Biochemist: A leucine on a helix of the target lies amid several nanobody side chains. The target is the peptide methionine sulfoxide reductase MsrA from Herpetosiphon: MIERIIVGAGCFWGVEAAFGALAGIVQTQAGYAGGWTEQPSYEDVCAGSTGHAEVVELHVDLTIISLNELLGYFWAMLEPPADPDPQYRAMIICSNAAQLELALASKLAQPQLVDYSVEIKLDLPFYPAEEYHQQCYRKWRDRFERRAKVV

The binder is a nanobody with this starting sequence: QLQLVESGGGLVQAGGSLRLSCTASGSANVMGWFRQGPGKEREFVASIFVGSGRTRYVDSVKGRFTISRDNAKNTLYLQMNSLKSEDTAVYYCAALTGVDGKTTNHWGKGTRVTVSS

Predicted structure:
């Protein structure tokens, strides 16, 4: 069973690389969410006029990794007590009510997150980032591997 | 600032029962109980969604503990039955509040439960 969940925990290059390496993550897509404008550009988001954060859409094979386990990795990557720029704020965007309830219960269960705010919302629009932002770590690694073979 | 005040802890013999209460000064989306045993880290015990009433429990207490809430009194309860020595801990009331999706965790000061053999 493949389910979609969107997470933000700072720069989406690092978030995509971290989650993309987990067994059970079948697809990732970097993008923007949580703001009030439609179809923002990277430049618009960086200017701070959109309210959007950098996020990664995850497509999760629940036969391989549970949502509770996935969220454990999410909590571990947060940098408490961070007060990040709104562009890099922590958030979870759920696709259904069951995910929302699980995410809220999972956050409550994290004693290390006292006084650390995380936005947890249902069904917000997701706007894909420009292609040059997708799988940035993988593309960089593939280029170095090709160079290493030629040498 | 959400305030949480626990009560109902005490000394009880193994196999006995206790009922913990937690009075909240305001609204929360999720409320729950955590505990910290001697020399151990704080662990999740149970939670309840204020709106739906859906509950969750750690496996070690399933069938023995029941979380419930009295909406009119804004009070959270934990009914603890068939108590074991490993249930000895300081029990903390916890609440998660949210405004426009921004969630904040809140903790009480705790109430001590001692289960004697």
């Amino acid at each position: 069973m493949i389910e979609r969940i969107i997470v933000g925990a700072g720069c989406f290059w690092g978030v995509e690389a971290a989650f993309g390496a987990l067994a059970g993550i079948v697809q990732t897509q970097a993008g923007y969410a949580g703001g009030w404008t439609e179809q923002p550009s990277y430049e618009d988001v960086c200017a701070g006029s959109t309210g959007h954060a950098e996020v990664v859409e995850l497509h999760v094979d629940l036969t391989i990794i549970s949502l509770n386990e996935l969220l454990g990795y999410f909590w571990a990557m947060l940098e408490p007590p961070a007060d990040p720029d709104p562009q890099y704020r922590a958030m979870i965007i759920c696709s259904n009510a069951a995910q929302l309830e699980l995410a809220l219960a999972s956050k409550l269960a994290q004693p290390q997150l006292v006084d650390y705010s995380v936005e947890i919302k249902l069904d917000l629009p997701f706007y894909p980032a420009e292609e040059y932002h997708q799988q940035c770590y993988r593309k960089w690694r593939d280029r170095f591997e090709r160079r290493a073979k030629v040498v | 600032q959400l305030q949480l005040v626990e009560s109902g802890g005490g000394l009880v013999q193994a196999g006995g029962s206790l009922r913990l209460s937690c009075t909240a000064s305001g609204s929360a989306n999720v409320m729950g109980w955590f505990r910290q045993g001697p020399g151990k880290e704080r662990e999740f015990v149970a939670s309840i969604f204020v709106g739906s009433g859906r509950t969750r429990y750690v496996d070690s207490v399933k069938g023995r503990f029941t979380i419930s809430r009295d909406n009119a009194k804004n009070t959270l309860y934990l009914q603890m039955n068939s108590l074991k020595s490993e249930d000895t801990a300081v029990y903390y009331c916890a609440a998660l509040t949210g405004v426009d999706g921004k969630t904040t965790n809140h903790w009480g000061k705790g109430t001590r439960v001692t289960v004697s053999s």

How should I read the comparisons?

Structural biologist: The structures and the changes in binding are all computed, with nothing measured. Each design is compared with the reference, meaning the best design so far. Numbering runs sequentially along each chain and follows no antibody scheme.

Biochemist: Binder Arg56 grazes target Leu102 and Ala105. Would Arg56Tyr strengthen the grip?

Structural biologist: No, it weakens the predicted grip. The design has no reliable pose, so I can only suggest that a flexible, charged side chain suits this spot better than a ring.

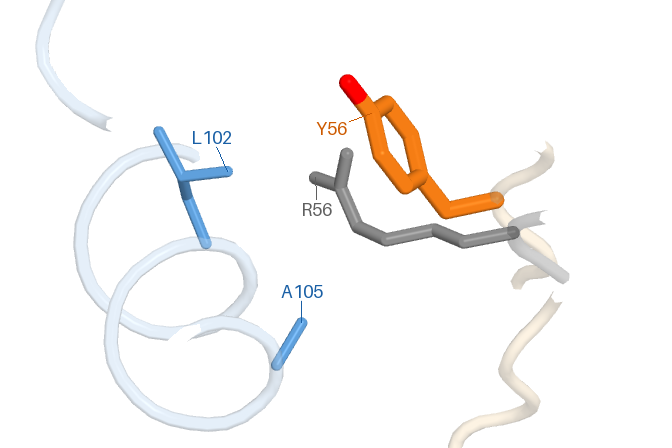
Arg56Tyr, with the old side chain gray, the new one orange, and target Leu102 and Ala105 blue. Each close-up shows one of several predicted models, with close polar atoms joined by dashes; the text counts only contacts that most of the models share.

Biochemist: Binder Thr103 rests against target Lys107 and Ile120, and hydrogen-bonds to the Val118 backbone through both backbone and side chain. Is binding stronger or weaker with Thr103Ser?

Structural biologist: Weaker, by prediction, and the pose is uncertain. Serine keeps the hydroxyl but lacks the methyl group, which may provide packing and orient that hydroxyl.

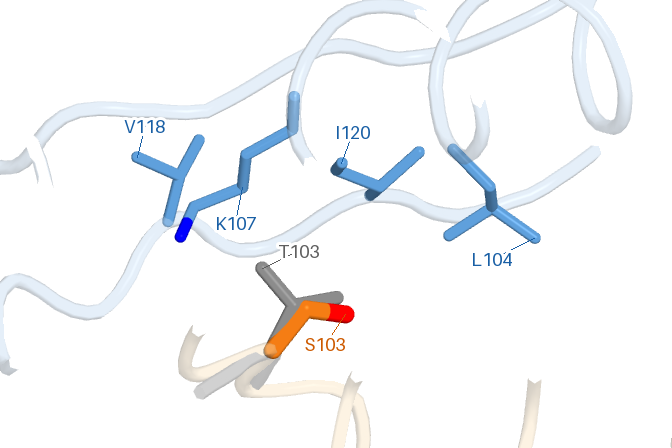
Thr103Ser beside target Leu104, Lys107, Val118 and Ile120.

Biochemist: Binder Asn105 hydrogen-bonds to the backbone and side chain of target Lys107. Does Asn105Trp weaken binding?

Structural biologist: Yes, the computed loss is large. No dependable pose emerges, but tryptophan is probably too bulky and cannot reproduce the amide's hydrogen bonds.

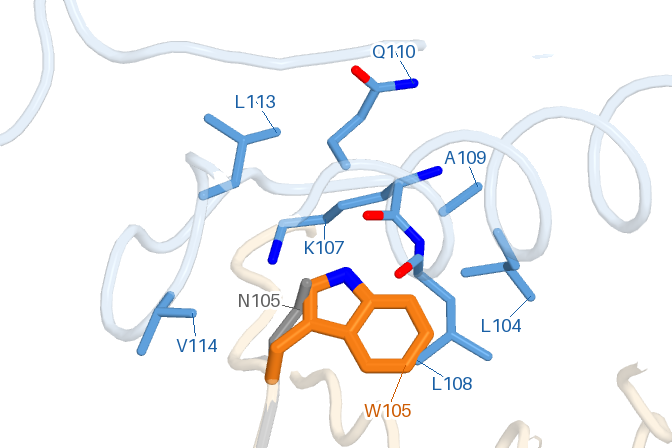
Asn105Trp laid onto the reference pose, near target Lys107, Leu108 and Val114.

Biochemist: Binder Gly98 makes no lasting contact with the target. Should Gly98Leu be considered a downgrade?

Structural biologist: No, it is a predicted upgrade and becomes the reference. The leucine reaches target Leu104, likely burying hydrophobic surface that glycine leaves uncovered.

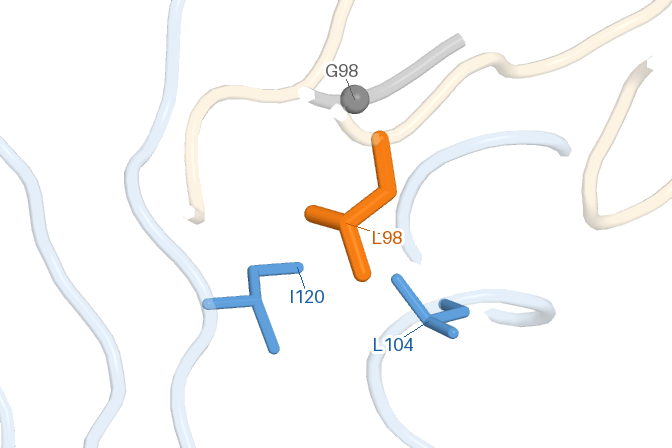
Gly98Leu with target Leu104 and Ile120.

Biochemist: In this reference, binder Arg56 brushes target Asn68, Ala105 and Ser106. Does the Arg56His design lose affinity?

Structural biologist: Yes, modelled affinity is lost. Histidine finds no stable partner, although binder Ala94 now meets target Leu108. As with tyrosine, a ring may be a poor replacement for arginine's reach and charge.

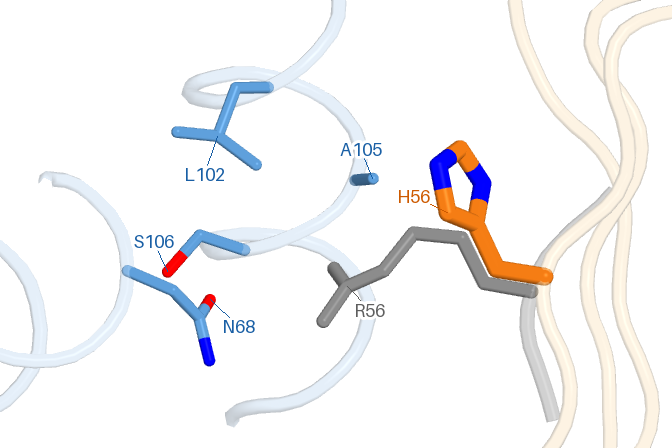
Arg56His near target Asn68, Leu102, Ala105 and Ser106.

Biochemist: Binder Asn29 has no consistent target contact, and binder Met31 only skims target Leu108. Does Asn29Glu/Met31Ile sacrifice binding strength?

Structural biologist: No, predicted strength improves, and both substitutions enter the reference. Glu29 still has no regular partner and Ile31 still skims Leu108, so the contacts do not explain the gain, and neither substitution can take the credit alone.

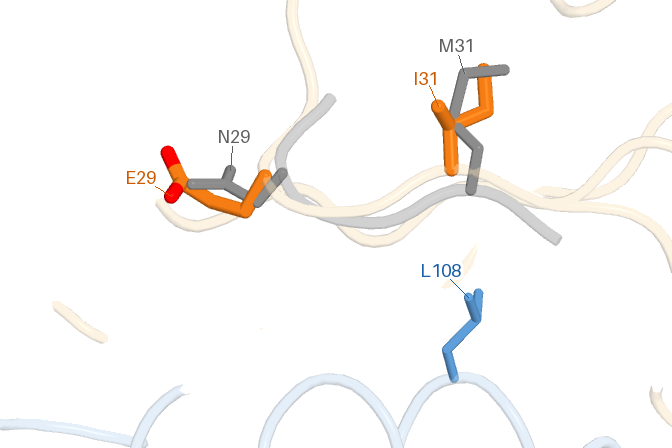
Asn29Glu/Met31Ile with target Leu108.

Biochemist: Binder Gly32 also lies just within reach of target Leu108. Would Gly32Tyr tighten the grip?

Structural biologist: No, the expected grip is far weaker, with no trustworthy pose. There may be no room for an aromatic ring so close to that leucine.

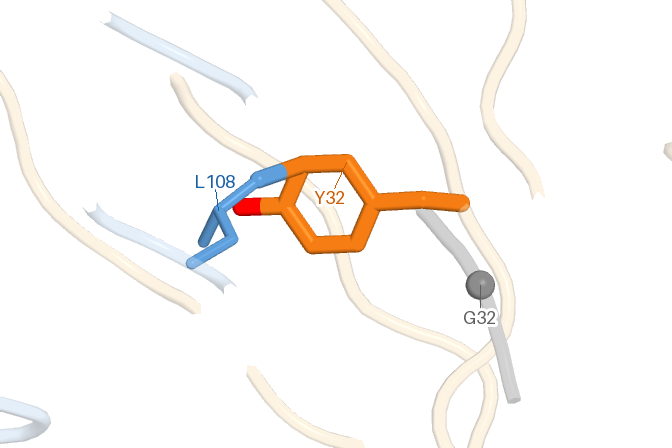
Gly32Tyr beside target Leu108.

Biochemist: Binder Arg56 now leans on target Ala105. Binder Thr103 hydrogen-bonds to target Lys107, Ser117 and Val118 and sits against Ile120. Stronger or weaker with Arg56Tyr/Thr103Val?

Structural biologist: Far weaker in the prediction, and the pose is unresolved. Valine keeps threonine's shape without its hydroxyl, which plausibly costs hydrogen bonds. Arg56Tyr is unfavorable alone, though, so the blame cannot be cleanly divided.

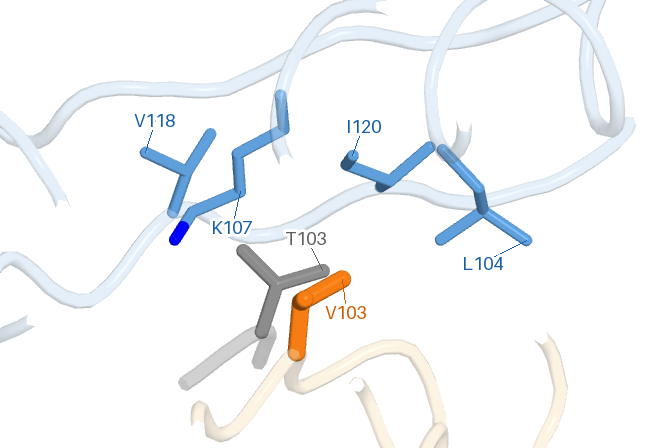
Thr103Val among target Leu104, Lys107, Val118 and Ile120.

Biochemist: Binder Gly101 shares a backbone hydrogen bond with target Ile120. Does Gly101Leu weaken binding?

Structural biologist: Yes, predicted binding falls sharply, and the binder cannot be placed with confidence. Glycine may permit a backbone shape or a close approach to the target strand that a side chain hinders.

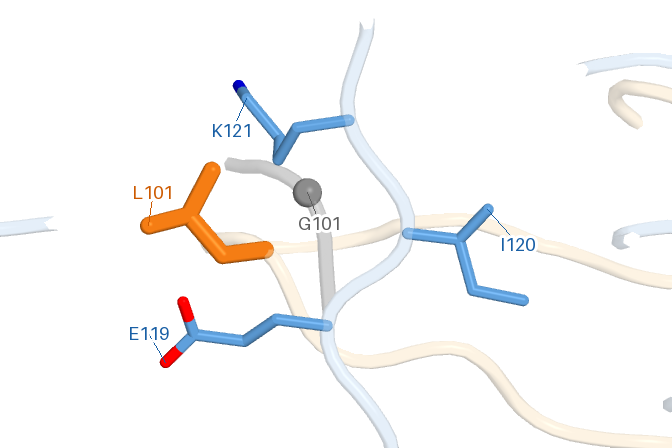
Gly101Leu alongside target Glu119, Ile120 and Lys121.

Biochemist: Binder Phe49 lies against target Glu101, Leu104 and Ala105. Is Phe49Thr a downgrade from the reference?

Structural biologist: No, it is a large computed upgrade and the new reference. Threonine keeps only the Glu101 contact. Elsewhere, binder Glu29 gains packing with target Leu104, binder Val30 with target Ala105, and binder Phe34 with target Pro111. Binder Trp107 leaves that proline, and binder Thr103 and Asn105 each lose a hydrogen bond to target Lys107. A small polar residue probably suits the glutamate better and lets the helix settle against neighboring side chains.

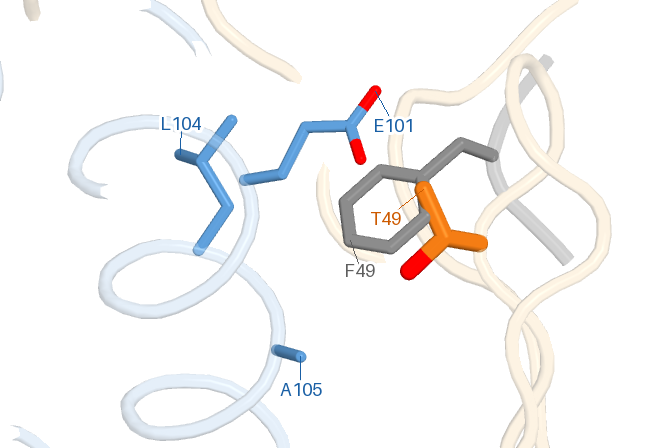
Phe49Thr facing target Glu101, Leu104 and Ala105.

Biochemist: With binder Glu29 now resting on target Leu104, does the Glu29Leu design lose affinity?

Structural biologist: Yes, much of the predicted affinity is lost. Leucine still touches Leu104, while binder Ser52 gains a backbone hydrogen bond to target Glu101 and binder Lys102 meets target Glu119. Those contacts do not account for the loss. Perhaps this position is exposed enough to prefer a polar residue.

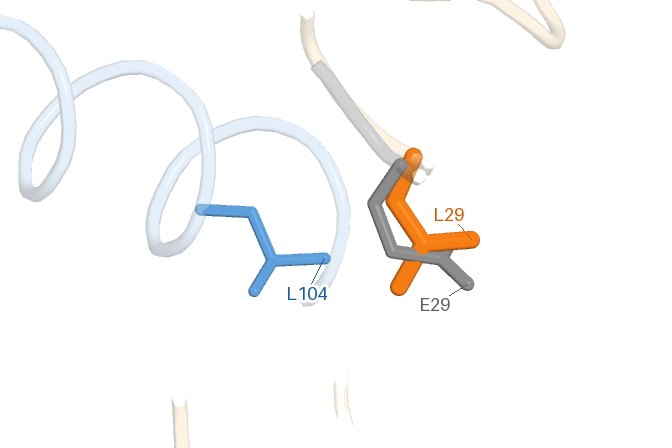
Glu29Leu next to target Leu104.

Biochemist: Binder Leu96 spans target Leu104, Lys107 and Leu108, and binder Gly101 pairs with the target's Ile120 backbone. Does Leu96Val/Gly101Ala sacrifice strength?

Structural biologist: Yes, modelled strength drops steeply. Val96 reaches only Leu108, while Ala101 keeps the backbone bond and touches target Lys121. Binder Thr103 gains packing with target Lys107, but binder Arg56 loses the hydrogen bond it makes to target Asn68 in the reference. Reduced helix coverage is a plausible cause, though the alanine may contribute.

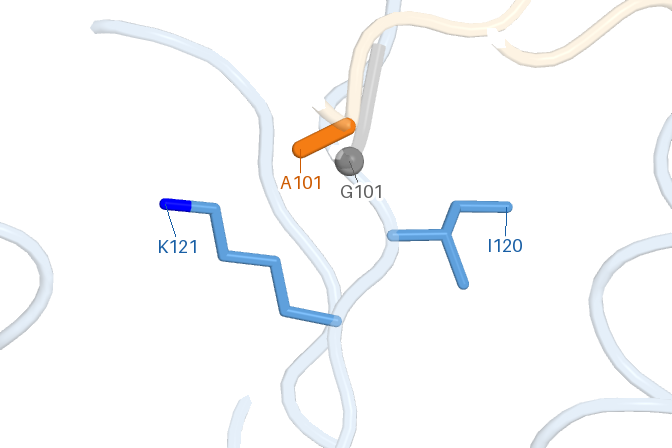
Gly101Ala with target Ile120 and Lys121.

Biochemist: Binder Thr103 hydrogen-bonds to target Ser117 and Val118 and contacts Ile120. Binder Asn105 hydrogen-bonds to target Lys107 and contacts Val114. Would Thr103Leu/Asn105Leu strengthen the grip?

Structural biologist: No, the predicted grip is much weaker, with no settled pose. Leucine side chains cannot form hydrogen bonds, which likely matters here, although the two effects cannot be separated.

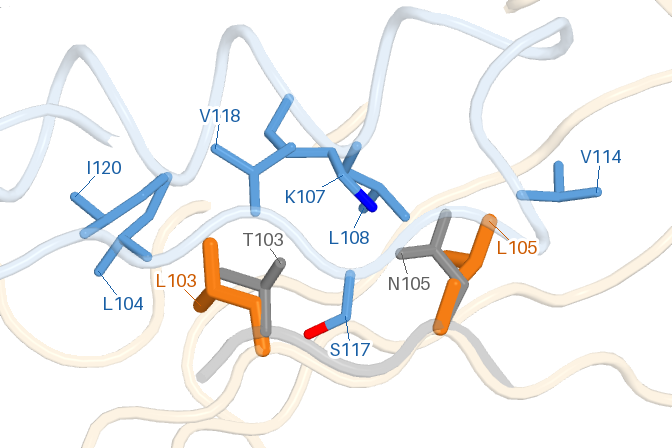
Thr103Leu/Asn105Leu laid onto the reference pose, near target Lys107, Val114, Ser117, Val118 and Ile120.

Biochemist: Binder Arg56 hydrogen-bonds to target Asn68, and binder Gly101 to target Ile120. Is Arg56Leu/Gly101Ile stronger or weaker?

Structural biologist: Much weaker, as computed. Leu56 merely grazes target Ala109, and the Ile101 backbone bonds to target Lys121 instead. Binder Ser52, Leu98 and Lys102 pick up contacts, but binder Phe34 loses target Ala109 and binder Thr103 loses its bond to target Ser117. Disturbed strand pairing, the missing arginine bond, or both could be responsible.

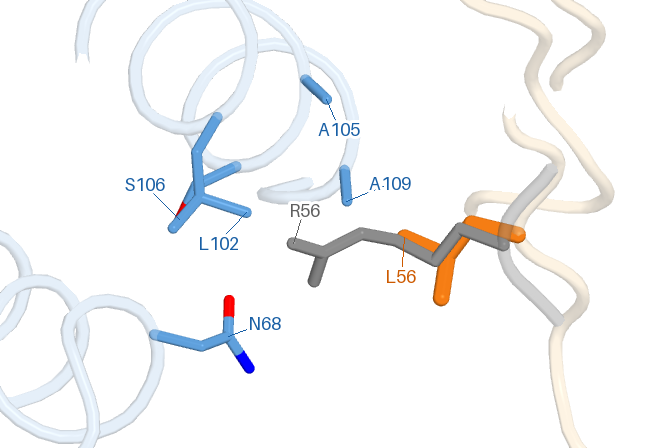
Arg56Leu near target Asn68, Ala105 and Ala109.

Biochemist: Binder Ser47 makes only glancing contact with target Leu108. Does Ser47Val weaken binding?

Structural biologist: Yes, by a large predicted margin. Valine touches Leu108 just as lightly. The binder's Ser52 backbone gains a bond to target Glu101, while binder Arg56 loses its bond to target Asn68. Added bulk or the missing hydroxyl may unsettle nearby residues.

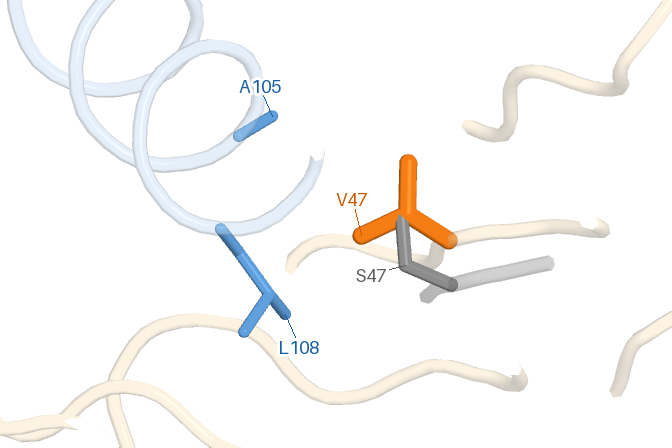
Ser47Val beside target Ala105 and Leu108.

Biochemist: Binder Val30 nestles against target Leu104, Ala105 and Leu108. Should Val30Ala count as a downgrade?

Structural biologist: Yes, a large downgrade in expected binding. Alanine loses Leu104 and scarcely reaches the other two. Binder Thr49 and Ser52 gain hydrogen bonds to target Glu101, but these apparently cannot replace valine's hydrophobic packing.

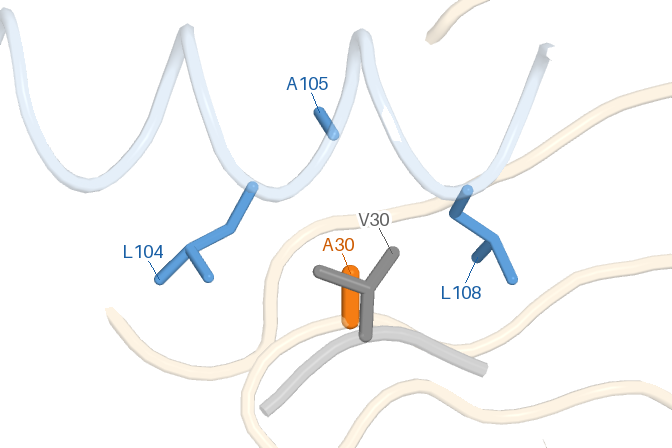
Val30Ala facing target Leu104, Ala105 and Leu108.

Biochemist: Back at binder Ser47, with its light touch on target Leu108, does the Ser47Ala design lose affinity?

Structural biologist: Yes, predicted affinity falls a long way. The light touch persists and the binder's Ser52 backbone gains a bond to target Glu101, so the contacts offer no explanation. Since both alanine and valine fare badly, the missing hydroxyl is a likelier cause than size.

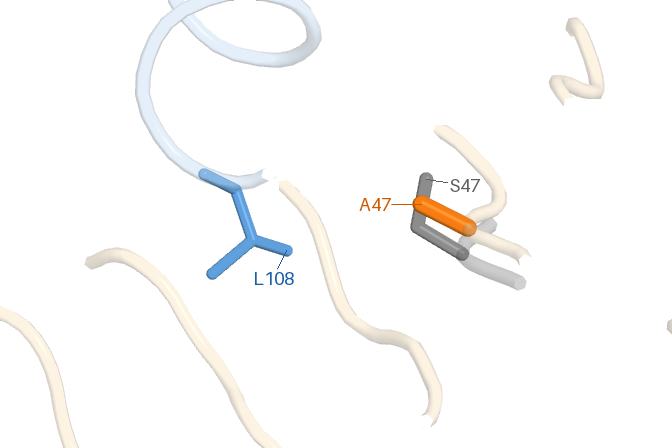
Ser47Ala with target Leu108.

Biochemist: Which design is best overall?

Structural biologist: The one carrying Asn29Glu/Met31Ile/Phe49Thr/Gly98Leu. It is predicted to bind far better than the start, and its interface is modelled with confidence. Its sequence is: QLQLVESGGGLVQAGGSLRLSCTASGSAEVIGWFRQGPGKEREFVASITVGSGRTRYVDSVKGRFTISRDNAKNTLYLQMNSLKSEDTAVYYCAALTLVDGKTTNHWGKGTRVTVSS

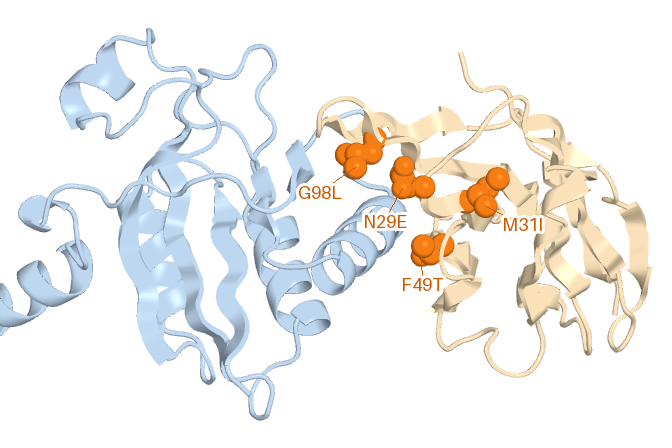
The whole final complex, with the target pale blue, the binder pale orange, and side chains that differ from the start as orange spheres.

Biochemist: So what does this target want from a binder?

Structural biologist: The predictions favor well-fitted hydrophobic cover over the target helix around Leu104 and Leu108. Binder Val30, Leu96 and Leu98 supply it, with binder Phe34 and Phe44 extending it to target Ala109 and binder Trp107 resting on target Val114. At binder position 49, beside target Glu101, small polar threonine is strongly preferred to phenylalanine.

They also favor hydrogen bonds next to that patch. Binder Gly101 and Thr103 pair with the backbone of target Ile120 and Val118, binder Asn105 bonds to target Lys107, and binder Arg56 reaches target Asn68. The binder's Ser47 and its Glu29 and Ile31 pair are favored too, for less evident reasons.

On the binder, the predictions argue against bulk at Gly32, Gly101 or Asn105, against trimming Val30 and possibly Leu96, and against replacing Arg56 or Thr103. They also discourage making Glu29 or Ser47 nonpolar, even though each lies beside a target leucine.